# How a Minibinder Meets a DUF6916 Domain: One Mutation at a Time

The target is a DUF6916 domain-containing protein from Kangiella. The binder is a helical minibinder of 84 residues.

Target sequence: MTTLNQDIFKNSLNTQFSIQHADDKTQLTLIECSNLTSENVPDYERFSLIFESSDALLSQATYTLEHPAMGNQDLFLVPIHGDEKCFQYEAVINRKIDAA

Starting design: QKLTLAEVIRLIKKTFEEEQIEYIKNGKKDAELLFSTFTNLIRTFKIMSGGEETIEKKEIKEFLSRKKGKNGIYEKALEFLEKL

Predicted structure:
């Protein structure tokens, strides 16, 4: 069983995730995974994900993203960049690290 | 150097106000993109503080620097941060 940690996302850099809708699907590529964990809070893992898509702009919302390595994951995506070619979205993950 | 979360939020609000004016002047259709980015910054820095009232300036700087070129908010926020 794979937890939603930085390592699984880093291993999935430059791969595609999909959002499935009845009439459409949106393809997103994970292009960035960055650590946000503070020294002051070692019990939590915090990181930022950037997704890029050439499909139509998605409004800020929680979407179910499908990926072969992770299955279905609910991520809150916020559009942070857009131009003629693509839009980019950020998801920020805040996850408590379990003790061994 | 640590900054209070209130100082960081004030910086982000100032950044948004200046960038909103620039978006209007340039006729950009993506005013919602600017607003979504502003709210995401506040949310992200609250998460990065981990419930503390302060956050390390270097962590904020690293986050904003990674985002240069994506949105004017990040570049302007970085400019204001360096004055603190």
């Amino acid at each position: 069983m794979t937890t939603l940690n930085q390592d699984i996302f880093k291993n999935s850099l430059n791969t595609q995730f999909s959002i499935q809708h009845a009439d459409d699907k949106t393809q997103l590529t994970l292009i960035e995974c960055s650590n946000l964990t503070s020294e002051n809070v070692p019990d939590y893992e915090r990181f930022s994900l950037i997704f890029e898509s050439s499909d139509a702009l998605l409004s800020q919302a929680t979407y179910t993203l499908e990926h072969p390595a992770m299955g279905n994951q609910d991520l809150f995506l916020v559009p942070i960049h857009g131009d003629e070619k693509c839009f980019q979205y950020e998801a920020v993950i805040n996850r408590k690290i379990d003790a061994a | 150097q640590k900054l209070t979360l209130a100082e960081v939020i004030r910086l982000i609000k100032k950044t948004f106000e200046e960038e909103q004016i620039e978006y209007i002047k340039n006729g950009k259709k993506d005013a919602e993109l600017l607003f979504s980015t502003f709210t995401n910054l506040i949310r992200t820095f609250k998460i990065m503080s981990g419930g503390e009232e302060t956050i390390e300036k270097k962590e904020i700087k690293e986050f904003l620097s990674r985002k240069k070129g994506k949105n004017g908010i990040y570049e302007k926020a970085l400019e204001f941060l360096e004055k603190l």

The starting design lays helix 2 and helix 3 across a strand-rich face of the target. In helix 2, Leu33 and Ser36 meet the target's Pro79, Asn40 reaches Val78 and Glu90, Arg43 covers Phe76, and Ile47 sits among Arg46, Val92 and Asn94. In helix 3, Phe63 lies against the target's Leu36 and Glu90, while Lys67 pairs with Glu90. The loop after helix 3 adds Lys70 and Asn71, near His81 and Ile80.

Everything below, structures and outcomes alike, is computed: plausible, but not tested by measurement. Each mutant is compared with the template, the best design so far.

## 1. R43V

Q: Arg43, in helix 2, lays its long, charged side chain against the target's Phe76. What happens when a short, greasy valine replaces it?

A: The mutant underperforms the template in silico by a wide margin, so the template stays. The model no longer settles the binder on the target with any confidence. Valine is probably too short to cover Phe76 as arginine does.

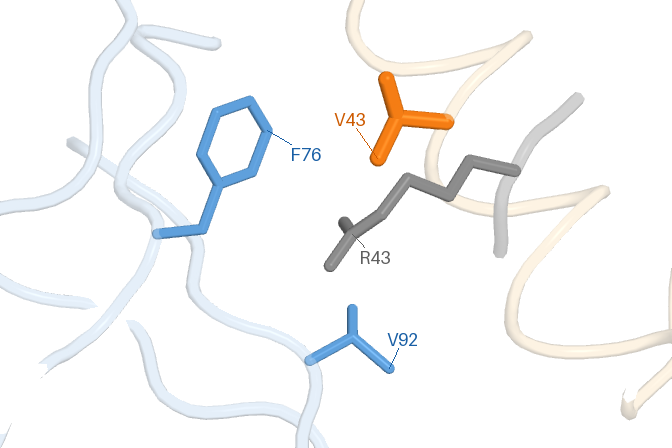
Close-up of R43V, with the old side chain in gray, the new one in orange and the target's Phe76 and Val92 in blue. Dashes in these pictures mark polar contacts in a single prediction; the text goes by what most predictions agree on, which may be fewer bonds.

## 2. L33K

Q: Leu33, in helix 2, packs against the target's Pro79 and His81. Can a lysine take its place?

A: By the score, this mutant is far inferior, and the template is kept. No reliable placement on the target emerges. A likely reason is that a charged side chain is a poor substitute for a greasy one beside Pro79.

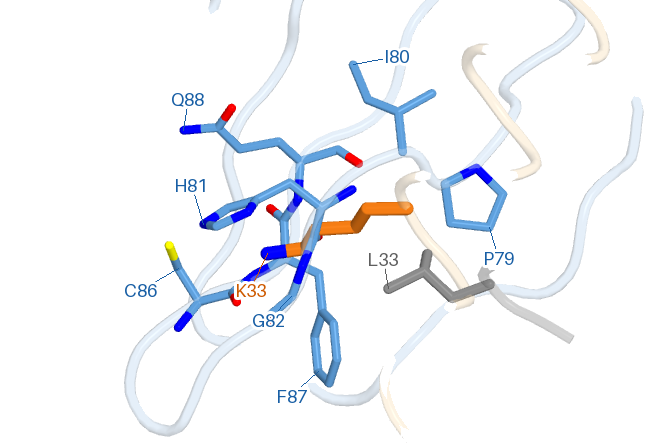
Close-up of L33K, laid onto the earlier design's pose, with the target's Pro79, Ile80, His81, Gly82, Cys86, Phe87 and Gln88.

## 3. L33Q and N71M

Q: Here Leu33 becomes glutamine, which is polar but uncharged. In the loop, Asn71, whose side chain hydrogen-bonds to the backbone of the target's Ile80, becomes methionine. How does the pair fare?

A: Far below the template in silico, which therefore remains in place. The predicted docking is again unreliable. Glutamine gives up leucine's greasy surface and methionine cannot replace asparagine's hydrogen bond, but the two effects cannot be separated here.

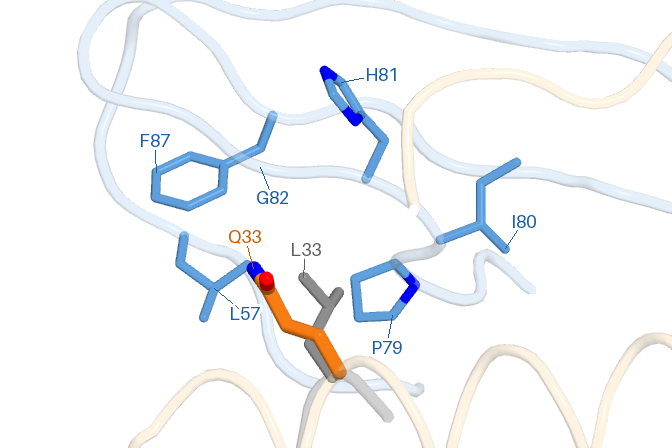
Close-up of L33Q, laid onto the earlier design's pose, with the target's Leu57, Pro79, Ile80, His81, Gly82 and Phe87.

## 4. I47L and G69A

Q: Ile47, in helix 2, packs on the target's Arg46, Val92 and Asn94, and its backbone hydrogen-bonds to Arg46. Gly69, in the loop, only grazes His81. What do leucine at 47 and alanine at 69 do together?

A: The double mutant underperforms heavily in silico, and the template does not change. The model loses confidence in how the binder sits. Both mutations are mild, and the contacts do not explain so large a drop or say which one causes it.

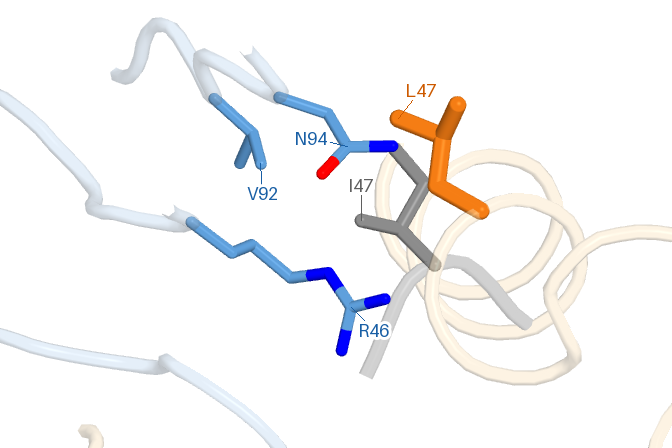
Close-up of I47L, with the target's Arg46, Val92 and Asn94.

## 5. S36M and N40L

Q: Two polar residues of helix 2 become greasy. Ser36 packs on the target's Pro79 and its side chain hydrogen-bonds to that residue's backbone; Asn40 packs on Val78 and hydrogen-bonds to Glu90. Does the extra greasy surface help?

A: It does not: the mutant is inferior by a large step, and the template carries on. No dependable interface is predicted. Both new side chains lack the polar groups behind the old hydrogen bonds, though this pair cannot show which loss matters more.

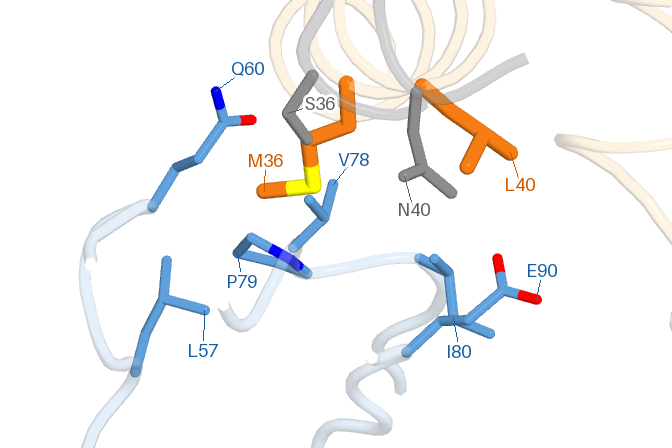
Close-up of S36M and N40L, with the target's Leu57, Gln60, Val78, Pro79, Ile80 and Glu90.

## 6. R66Y

Q: Arg66, in helix 3, packs on the target's Ser34. What if a tyrosine stands there?

A: The mutant falls far short of the template by the score, so the template holds. Its position on the target becomes uncertain. Tyrosine lacks arginine's positive charge, which may matter, but a single packing contact does not really explain a drop of this size.

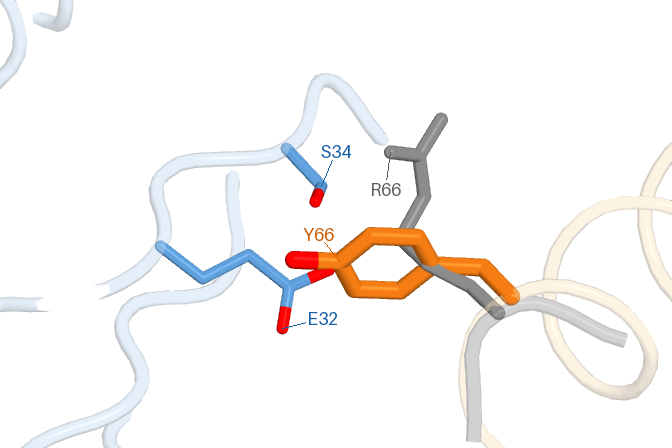
Close-up of R66Y, laid onto the earlier design's pose, with the target's Glu32 and Ser34.

## 7. N40L

Q: Now the Asn40 mutation stands alone. Asparagine packs on the target's Val78 and hydrogen-bonds to Glu90; leucine is similar in size but greasy. Is that enough?

A: No. This mutant is also far inferior by the score, and the template is retained. The model cannot place it with confidence. Leucine cannot hydrogen-bond to Glu90, and leaving that charged residue without its partner is probably costly.

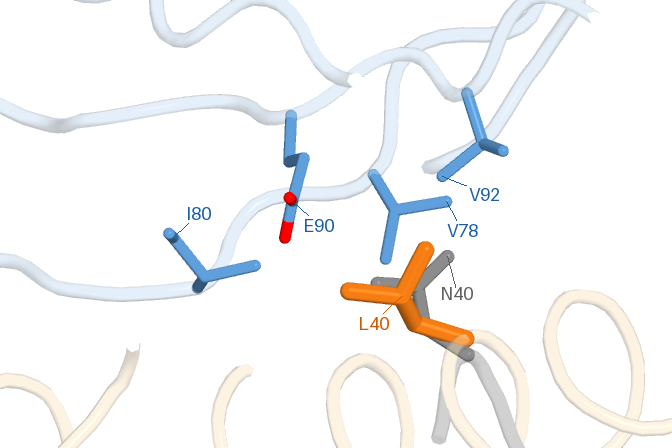
Close-up of N40L, with the target's Val78, Ile80, Glu90 and Val92.

## 8. I47F and K70Y

Q: Ile47 becomes the bulkier phenylalanine, replacing the side chain that packs on the target's Arg46, Val92 and Asn94. Lys70, in the loop, becomes tyrosine; the lysine packs on His81, bonds to it through its backbone, and hydrogen-bonds to Gln88. Do two aromatic rings serve better?

A: They underperform in silico by a wide margin, leaving the template as it was. A trustworthy pose is missing. Added bulk at 47 and lost positive charge at 70 are both possible causes, and nothing here divides the blame.

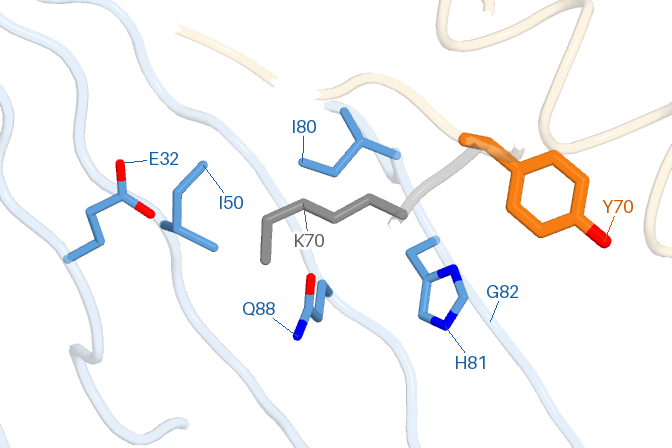
Close-up of K70Y, with the target's Glu32, Ile50, Ile80, His81, Gly82 and Gln88.

## 9. F63A and Y74K

Q: Phe63, in helix 3, packs on the target's Leu36 and Glu90, and here it shrinks to alanine. Tyr74, in helix 4, lies at the edge of Ile80 and Glu90 and becomes lysine. What is the result?

A: The mutant lands far below the template by the score, and the template goes forward unchanged. The predicted interface is no longer dependable. Alanine removes nearly all of the ring's packing surface, a plausible cause, although Y74K may contribute.

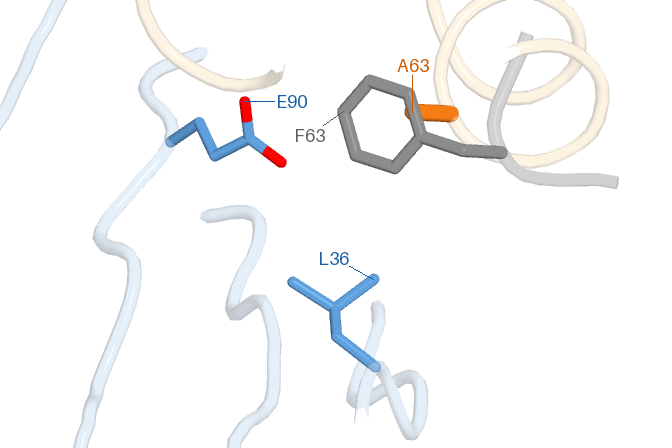
Close-up of F63A, laid onto the earlier design's pose, with the target's Leu36 and Glu90.

## 10. F63Y

Q: Phe63 packs on the target's Leu36 and Glu90 but offers Glu90 no hydrogen bond. What does tyrosine, the same ring plus a hydroxyl, do?

A: It outperforms the template in silico and becomes the new template. Tyr63 keeps the packing on Leu36 and Glu90 and gains a hydrogen bond to Glu90. That added polar contact, with the ring retained, is the likely reason.

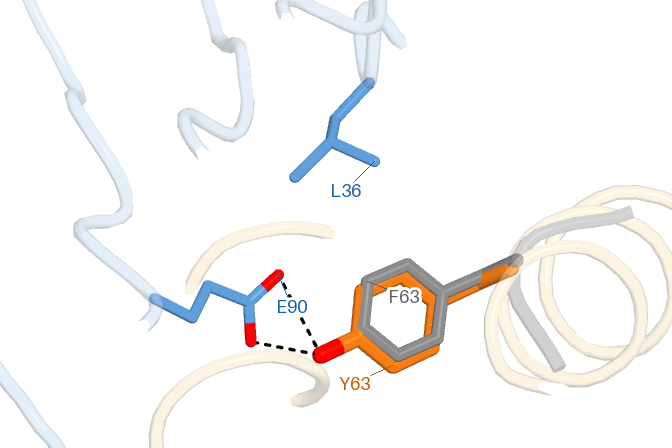
Close-up of F63Y, with the target's Leu36 and Glu90.

## 11. G69K

Q: With Tyr63 in place, Gly69 is tried again, this time as lysine. The glycine just brushes the target's His81. Does a long, charged side chain find something to hold?

A: The mutant matches the template by the score, so the template stays. Lys69 makes no lasting contact with the target. Elsewhere, the backbones of Met48 and Ser49 gain hydrogen bonds to the target's Ser38 and Asn40, and Glu52 packs on Asn40, while Thr44 loses Val92 and Ile47 loses its backbone bond to Arg46. These gains and losses may roughly cancel.

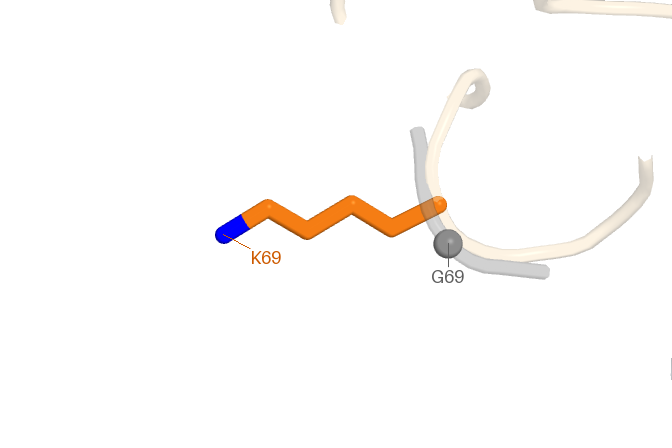
Close-up of G69K, with no target residue close enough to be drawn.

## 12. S36A

Q: Ser36 packs on the target's Pro79 and hydrogen-bonds to its backbone. What if alanine removes only the hydroxyl?

A: The mutant performs on a par with the template in silico, and the template is not replaced. Ala36 still packs on Pro79 without the hydrogen bond. The small packing surface seems to be enough here, so that bond probably adds little.

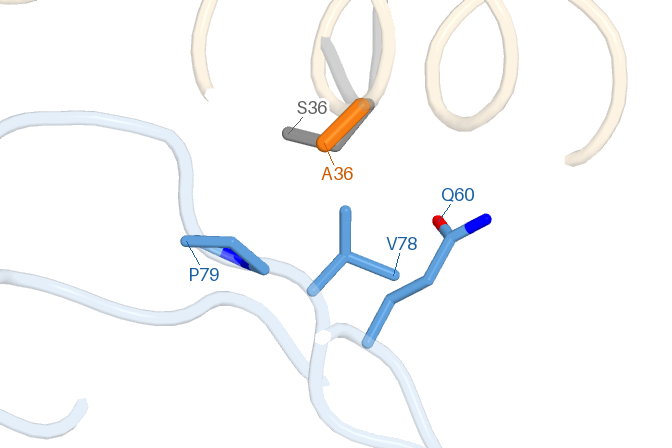
Close-up of S36A, with the target's Gln60, Val78 and Pro79.

## 13. Y63H and K70H

Q: Two histidines enter. One replaces Tyr63, which packs on the target's Leu36 and Glu90 and hydrogen-bonds to Glu90; the other replaces Lys70, which holds His81 and Gln88. Can they stand in?

A: The double mutant is far inferior by the score, and the template persists. The binder's placement becomes doubtful. Histidine is smaller than tyrosine and usually carries less positive charge than lysine, so either change could hurt.

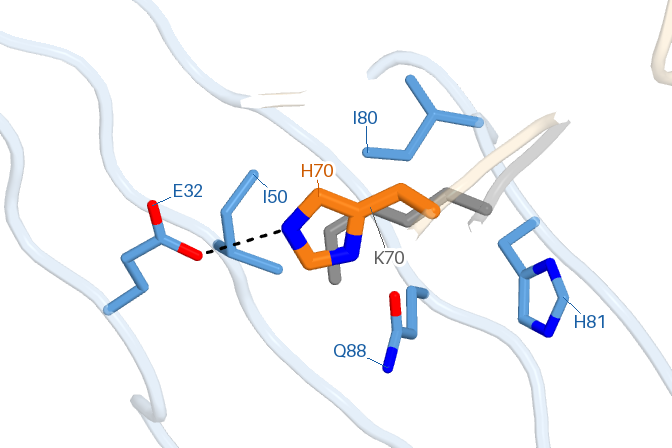
Close-up of K70H, with the target's Glu32, Ile50, Ile80, His81 and Gln88.

## 14. E32N and Y63K

Q: Glu32, in helix 2, hydrogen-bonds to the target's Ser59 and becomes asparagine. Tyr63, with its contacts to Leu36 and Glu90, becomes lysine. Might a positive charge facing Glu90 pay off?

A: Not in this pairing, which underperforms severely in silico; the template remains. The model finds no secure seat for it. Lysine offers charge but no aromatic ring, a likely weakness, though E32N may share the blame.

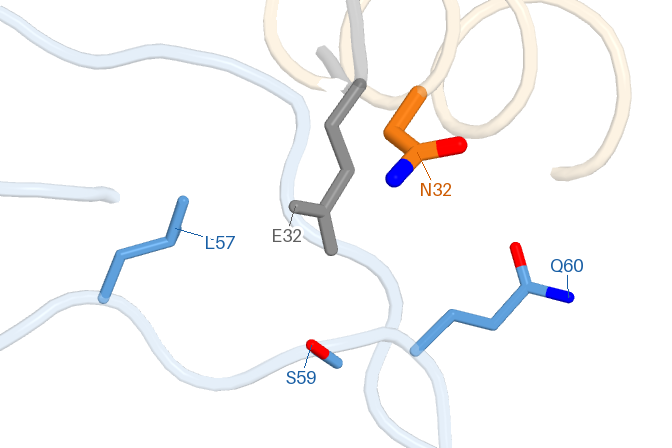
Close-up of E32N, laid onto the earlier design's pose, with the target's Leu57, Ser59 and Gln60.

## 15. R66Y, on the newer template

Q: The Arg66 mutation returns, now alongside Tyr63. Arginine again packs on the target's Ser34. Does tyrosine fare differently in this setting?

A: It is still inferior by the score, plainly but not drastically, and the template is kept. Tyr66 holds no lasting target contact. Lys58 gains a salt bridge with the target's Glu39 and Glu59 packs on Thr37, but Glu56 comes near Glu39, a like charge, and Thr44 and Lys67 lose their packing on Val92 and Ile80. The lost contacts probably outweigh the new ones.

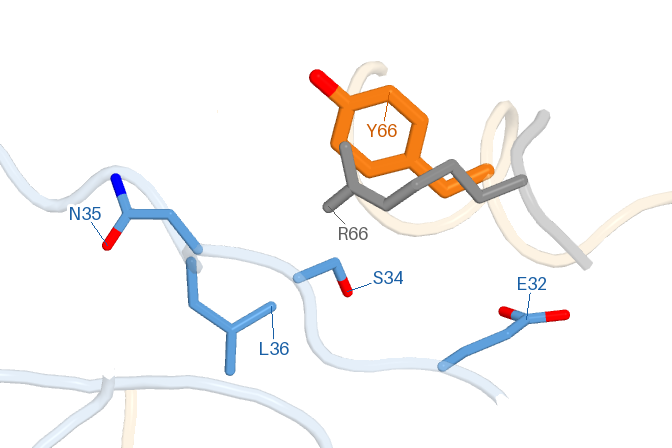
Close-up of R66Y, with the target's Glu32, Ser34, Asn35 and Leu36.

## 16. G50A and K67H

Q: Gly50, in a loop, skims the target's Arg46 and becomes alanine. Lys67, in helix 3, packs on Ile80 and forms a salt bridge with Glu90; it becomes histidine. What does the pair do?

A: It outperforms the template and takes over as the new one. Ala50 still only skims Arg46. His67 gives up Ile80 and the salt bridge but packs on Glu90 and hydrogen-bonds to it, while Lys70 gains a salt bridge with the target's Glu32. That new charge pairing may help, but neither mutation can be credited alone.

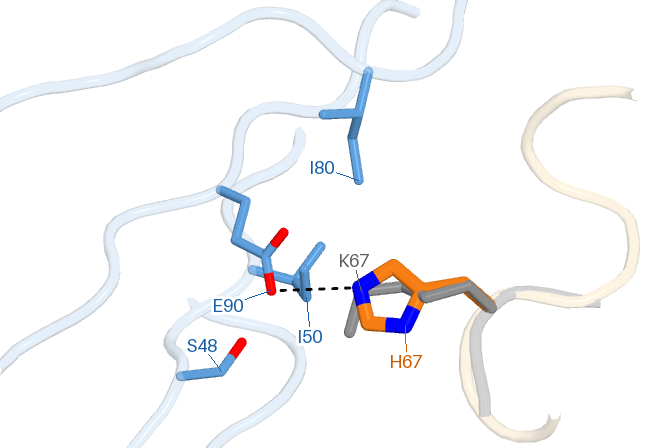
Close-up of K67H, with the target's Ser48, Ile50, Ile80 and Glu90.

## 17. S36K and Y74K

Q: Ser36, against the target's Pro79, becomes a long, charged lysine. Tyr74, at the fringe of Ile80 and Glu90, becomes lysine too. Is the extra charge tolerated?

A: The mutant is far inferior by the score, so the template stands. Confidence in the docked arrangement disappears. A large charged side chain probably suits the spot beside Pro79 badly, but Y74K could also be responsible.

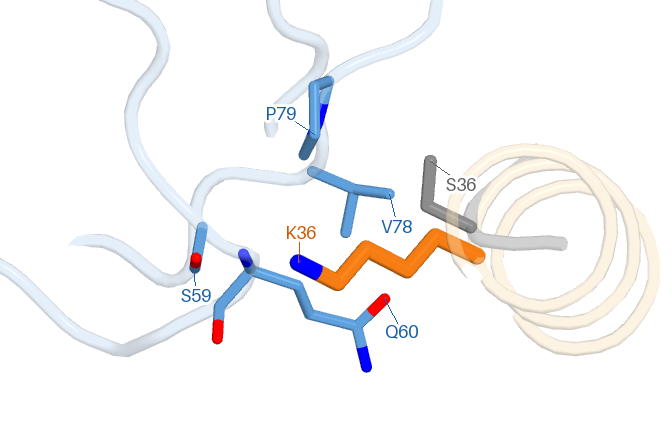
Close-up of S36K, laid onto the earlier design's pose, with the target's Ser59, Gln60, Val78 and Pro79.

## 18. T37Q and K70F

Q: Thr37, in helix 2, lightly touches the target's Pro79 and Ile80 and becomes glutamine. Lys70, which now pairs with Glu32 as well as holding His81 and Gln88, becomes phenylalanine. What follows?

A: A steep drop in silico, with the template unchanged. The model gives no firm account of how this mutant would sit. Phenylalanine cannot form a salt bridge with Glu32, a probable loss, though T37Q is not ruled out.

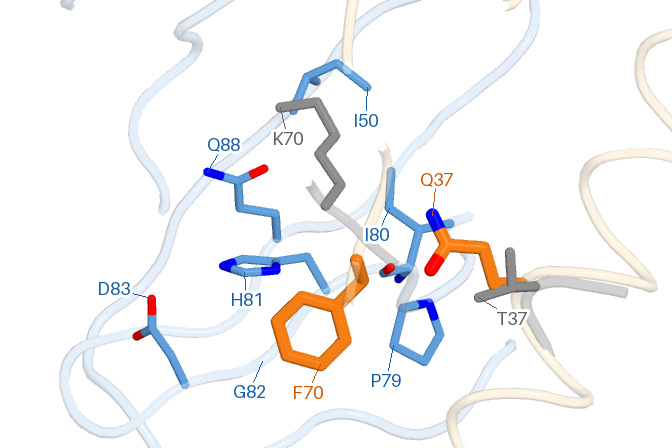
Close-up of K70F and T37Q, laid onto the earlier design's pose, with the target's Ile50, Pro79, Ile80, His81, Gly82, Asp83 and Gln88.

## The best design and what this target wants

The overall best is the template that emerges from G50A and K67H, which also carries F63Y. By the score it is far superior to the starting design, and its predicted interface is confident.

Final design: QKLTLAEVIRLIKKTFEEEQIEYIKNGKKDAELLFSTFTNLIRTFKIMSAGEETIEKKEIKEYLSRHKGKNGIYEKALEFLEKL

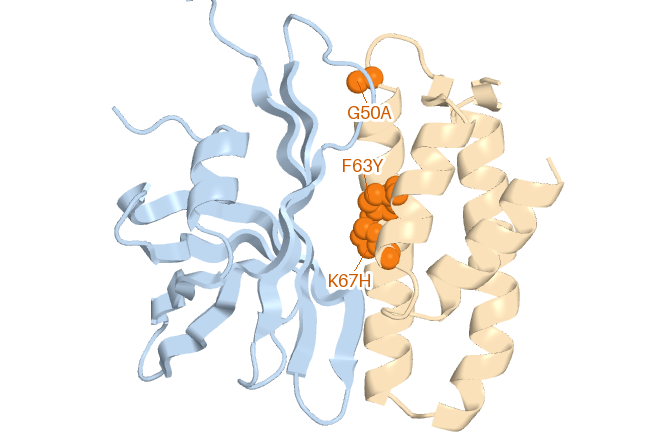
The whole final complex, with the target in pale blue, the binder in pale orange and the side chains that differ from the start as orange spheres.

The predictions favor a binder that answers the target's Glu90 with polar groups while keeping greasy and aromatic packing around it. Position 63 wants an aromatic ring with a hydroxyl: tyrosine beats phenylalanine, while alanine, histidine and lysine fail, each alongside another mutation. Position 40 wants asparagine, since leucine alone is enough to undo the predicted pose. Histidine at 67 is favored together with alanine at 50, a pair not yet separated.

Near Pro79, position 33 wants greasy leucine rather than lysine, and probably rather than glutamine. Position 36 accepts serine or alanine; methionine and lysine fail there, but only in company. Arginine is favored at 43 over Phe76 and at 66 beside Ser34, where tyrosine loses on both templates. Isoleucine at 47 and lysine at 70 look worth keeping, although every replacement tried there comes with a second mutation. Position 69 tolerates lysine without benefit.

What to avoid, then, is trading Asn40's hydrogen bond for grease, putting charge in place of Leu33, or shortening Arg43.